# Loop mutations in an antibody Fv against yeast acetyl-CoA carboxylase

Target, the biotinyl-binding domain of Saccharomyces cerevisiae acetyl-CoA carboxylase: LEVENDPTQLRTPSPGKLVKFLVENGEHIIKGQPYAEIEVMKMQMPLVSQENGIVQLLKQPGSTIVAGDIMAIMT

Starting Fv: VH: QVQLVQSGAEVKKPGASVKVSCKAFGYTLTDHEMHWVRQAPGQGLEWVGWIGRKPGATKYAQKFQGRVTMTRDTSISTAYMELSRLRSDDTAVYYCARLRSSPNTGWFDVWGQGTMVTVSS VL: DIQMTQSPSSVSASVGDRVTIACRASQDVDNNLNWYQQRPGKAPQLLIYAADNLESGVPSRFSGSGSGTDFTLTINSLQPEDFATYYCQQTDEMPLTFGGGTKLEIK

The site considered here comprised target strand residues F21, E27, H28, V48, G53 and I54, and loop residues L22 to E24, I30 to P34, E51 and N52. Binder residues are marked HC (heavy chain) or LC (light chain), and numbering runs sequentially along each chain. All structures and effects on binding were computed, and none was measured. Each step was compared with the working design, the best variant up to that point.

## Step 1: LC L96I

With LC L96I, the modelled complex seemed more loosely bound. Isoleucine moved the branch of this CDR-L3 side chain nearer the backbone, but neither form could be placed reliably on the target, so no contact explained the loss.

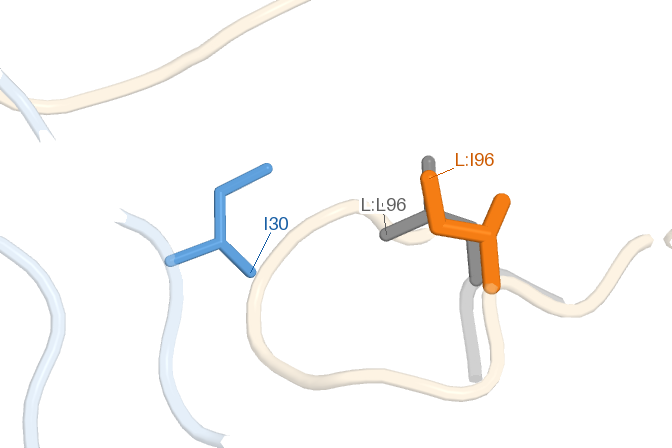
LC L96I with target I30, showing the old side chain in gray, the new in orange and the target in blue. Here and below, any dashes link polar atoms that lie close in one sampled model; the text follows the consensus of the predictions, so the two can differ.

## Step 2: HC N104L

The HC N104L form was predicted to perform worse than the working design. A polar amide in CDR-H3 became a hydrocarbon of similar size. The binding geometry was uncertain both before and after.

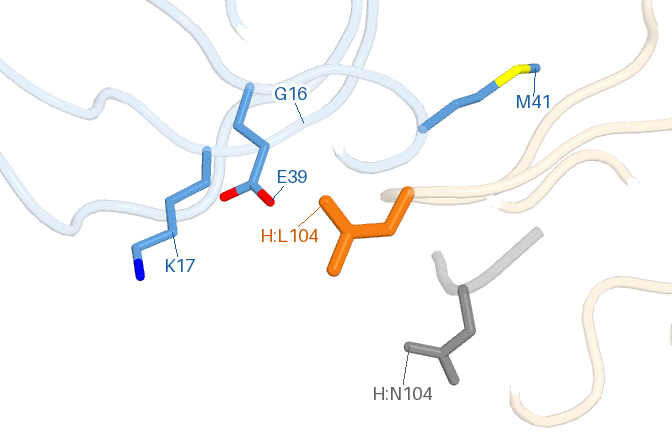
HC N104L with target G16, K17, E39 and M41, the old binder overlaid on the new pose.

## Step 3: HC R53H

HC R53H probably made the Fv a looser partner, according to the prediction. Histidine shortened this CDR-H2 side chain and largely removed its charge, though there were no trustworthy contacts to compare.

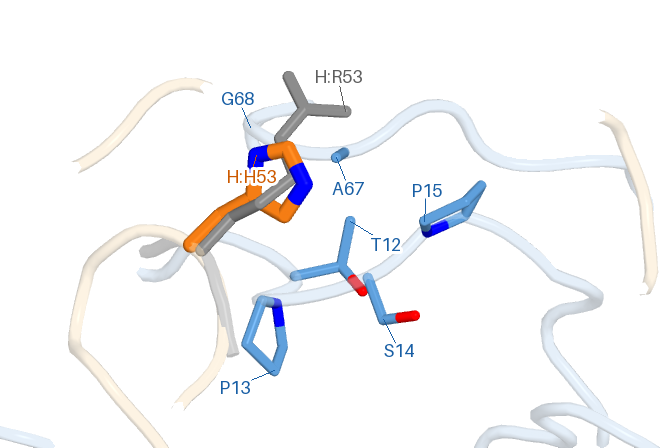
HC R53H with target T12 to P15, A67 and G68, the old binder overlaid on the new pose.

## Step 4: HC R53K/A57V

The computed outcome of HC R53K/A57V was negative for binding. The pair kept a positive charge in CDR-H2 and added branched bulk nearby. The Fv's placement remained doubtful, and neither mutation could be blamed separately.

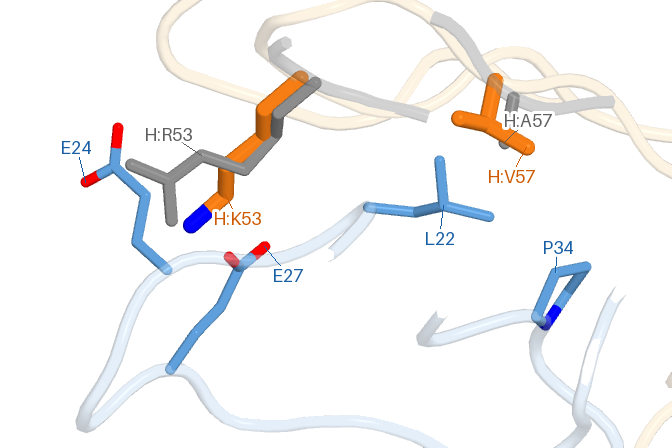
HC R53K/A57V with target L22, E24, E27 and P34.

## Step 5: HC P103Y/LC T91Y

With HC P103Y/LC T91Y, the predicted complex seemed less tightly bound. Each CDR3 loop received a large aromatic ring, but what either ring touched was unresolved.

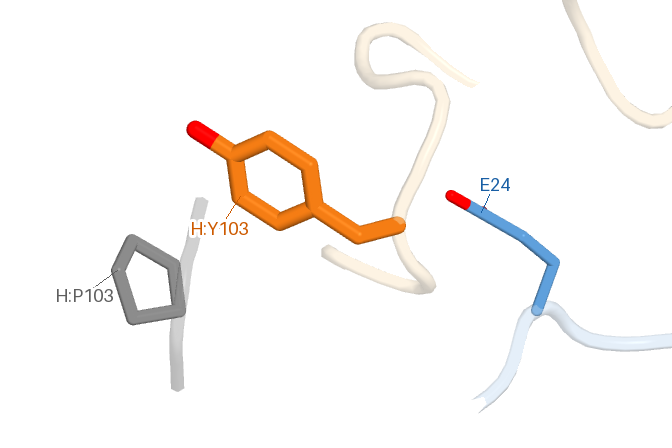
HC P103Y with target E24, the old binder overlaid on the new pose.

## Step 6: HC P103Y

On its own, HC P103Y was also expected to perform worse than the working design. Tyrosine may have been too bulky for this part of CDR-H3, an inference with no dependable geometry to test it. The starting Fv was still the working design.

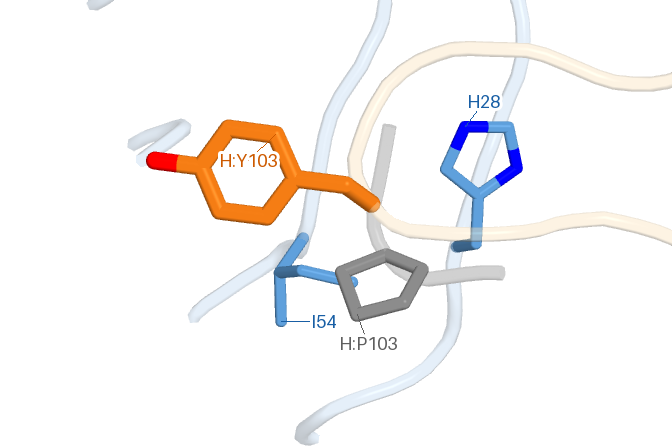
HC P103Y with target H28 and I54.

## Step 7: HC S102H/T105Y

HC S102H/T105Y probably gave the target a looser partner in the model. Two small hydroxyl side chains in CDR-H3 became rings. No clear binding mode emerged to explain the result, and the pair was dropped.

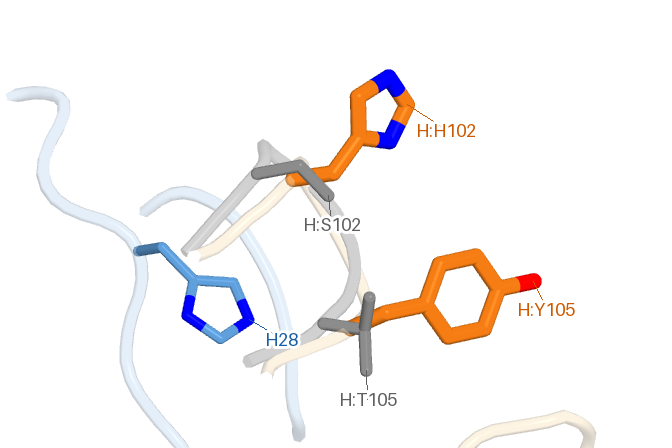
HC S102H/T105Y with target H28.

## Step 8: HC R53K/P55S

For HC R53K/P55S, the computed outcome was positive for binding, and this variant became the working design. Contacts could now be assigned: HC K53 lay against target E27, while HC S55 rested on target L22 and hydrogen-bonded to its backbone.

Lysine suits an acidic neighbour, and serine offers hydrogen-bond donors and a flexibility that proline lacks. Since R53K had also featured in step 4, P55S was a plausible contributor, but neither was tested alone.

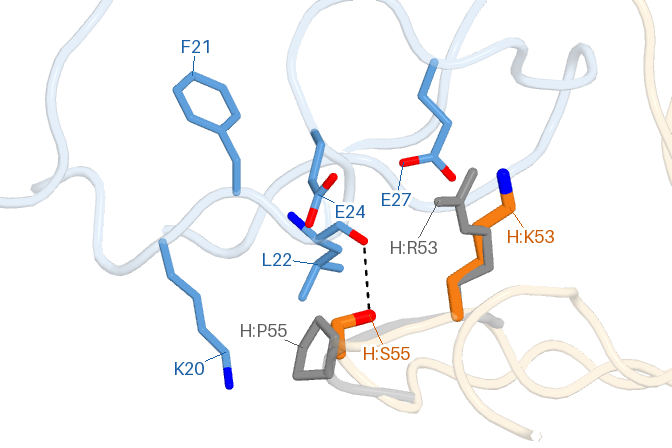
HC R53K/P55S with target K20, F21, L22, E24 and E27.

## Step 9: HC E33D

With HC E33D, the modelled complex seemed more tightly bound, and the mutation was kept. Both acids at this CDR-H1 position sat close to the like charge of target E27. Aspartate, shorter by one methylene, may have eased the repulsion without removing it.

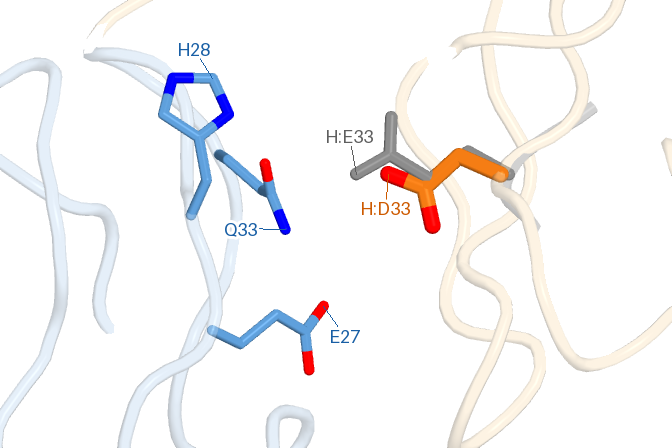
HC E33D with target E27, H28 and Q33.

## Step 10: HC N104Q/LC M94H

The HC N104Q/LC M94H form was predicted to perform far worse than the working design and was discarded. HC N104 had only grazed target H28, N52, G53 and T75, whereas Q104 made a backbone hydrogen bond to H28. LC H94, like methionine, lay against target I30, G32 and Q33 and paired backbone to backbone with K31.

Elsewhere, HC K53 gained a salt bridge with target E27 and LC N32 a hydrogen bond to target N52, but LC D92 lost its backbone hydrogen bonds to target K31 and N52. That loss, or a poorer fit of the polar ring against I30, may have outweighed the gains. The two mutations were not separated.

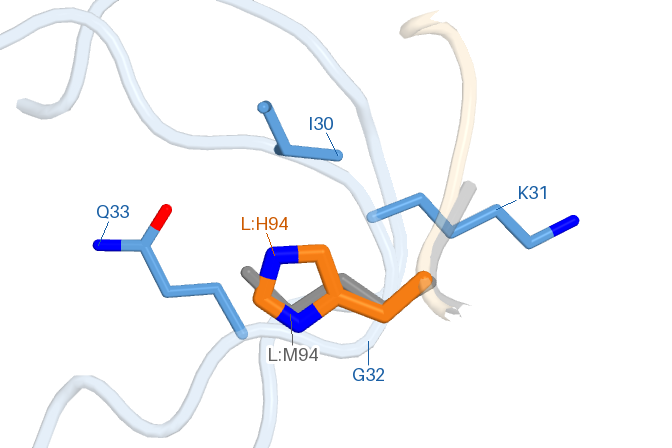
LC M94H with target I30, K31, G32 and Q33.

## Step 11: LC D92Y

LC D92Y was predicted to make the Fv a slightly tighter partner and was carried forward. This CDR-L3 residue kept its backbone pairing with target K31 and traded a backbone hydrogen bond to target N52 for packing against it. Meanwhile, a backbone hydrogen bond to target H28 passed from HC T105 to HC P103. The added aromatic surface may have narrowly repaid the lost bond.

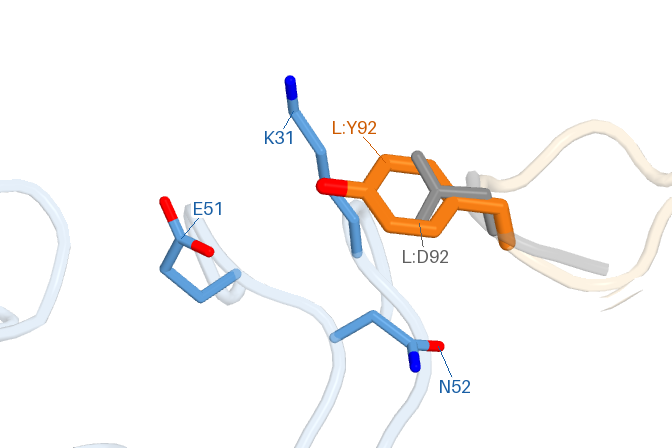
LC D92Y with target K31, E51 and N52.

## Step 12: HC A57F

The computed effect of HC A57F on binding was flat, so alanine stayed. In CDR-H2, alanine already touched target L22, and phenylalanine also reached P34 and P46. The contacts did not explain why this wider nonpolar footprint brought no benefit.

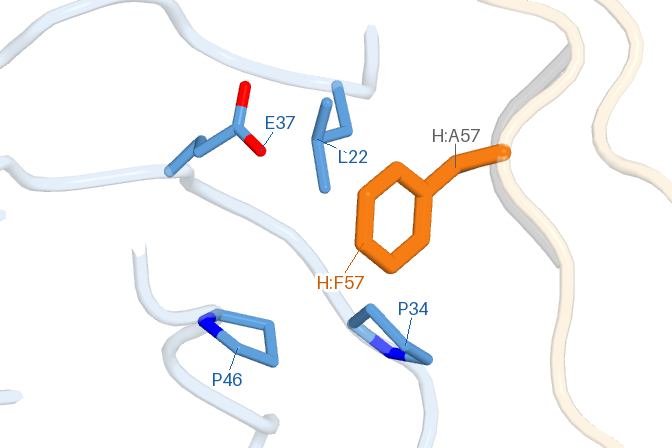
HC A57F with target L22, P34, E37 and P46.

## Step 13: HC P103G

With HC P103G, the predicted complex seemed more tightly bound, and glycine joined the working design. Proline had leaned on target I54 and made a backbone hydrogen bond to target H28, while glycine scarcely reached either. However, HC S101 and the backbone of HC N104 gained hydrogen bonds to H28, and HC K59 settled against target G32.

A small, flexible residue may have let its CDR-H3 neighbours approach the target. This reading also fitted the poor showing of tyrosine, although that was tested in the starting Fv.

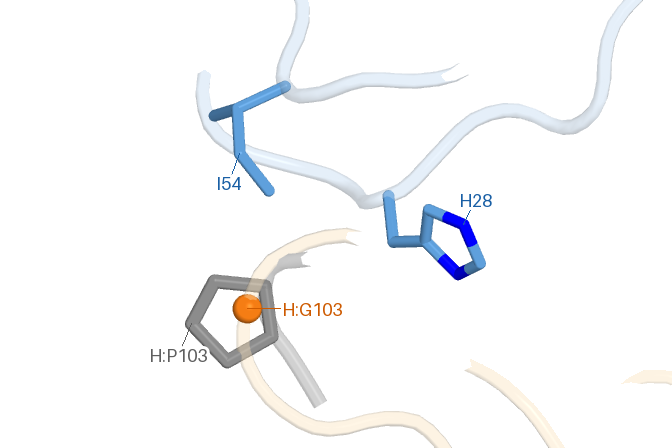
HC P103G with target H28 and I54.

## Step 14: HC S102Y

The HC S102Y form was predicted to perform on a par with the working design and was not kept. Neither residue at this CDR-H3 position held a lasting contact with the target. A salt bridge appeared between HC K54 and target E24, without evident benefit.

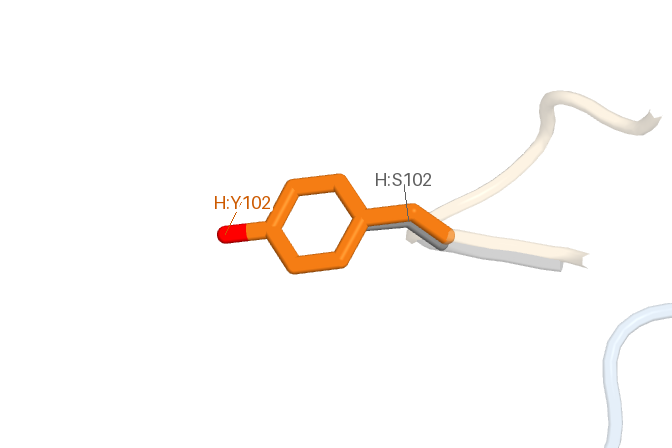
HC S102Y, with no target residue near enough to be drawn.

## The resulting design

The best design combined HC E33D/R53K/P55S/P103G with LC D92Y. Its predicted binding ranked far above that of the starting Fv, and its modelled interface was well defined.

Final Fv: VH: QVQLVQSGAEVKKPGASVKVSCKAFGYTLTDHDMHWVRQAPGQGLEWVGWIGKKSGATKYAQKFQGRVTMTRDTSISTAYMELSRLRSDDTAVYYCARLRSSGNTGWFDVWGQGTMVTVSS VL: DIQMTQSPSSVSASVGDRVTIACRASQDVDNNLNWYQQRPGKAPQLLIYAADNLESGVPSRFSGSGSGTDFTLTINSLQPEDFATYYCQQTYEMPLTFGGGTKLEIK

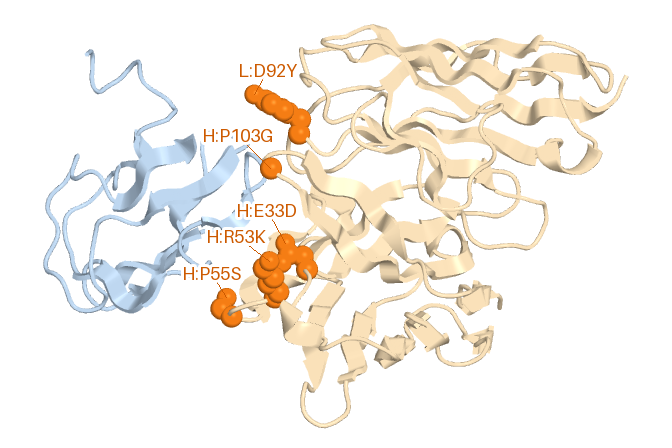
The whole final complex, with the target pale blue, the binder pale orange and side chains that differ from the start as orange spheres.

## What the target asks of a binder

In CDR-H2, the predictions favored lysine at HC 53, beside target E27, together with serine at HC 55, on target L22. HC K54 lay along target L22 to E24, while aromatic HC W50 and long-chained HC K59 covered G32 to P34. Alanine sufficed at HC 57. At HC 33 the shorter acid was preferred, though it still faced a like charge.

In CDR-H3, they favored glycine at HC 103, with small polar HC S101 and N104 hydrogen-bonding to target H28. CDR-L3 held target K31 through the backbones of LC 92 and 94 and a salt bridge from LC E93. Nonpolar LC M94 and L96 covered target I30, and tyrosine at LC 92 gave a slight edge.

The predictions argued against tyrosine at HC 103, leucine at HC 104, isoleucine at LC 96 and probably histidine at HC 53, all tested in the starting Fv, and strongly against the pair HC N104Q/LC M94H. Extra aromatic bulk at HC 57 or 102 brought no predicted gain.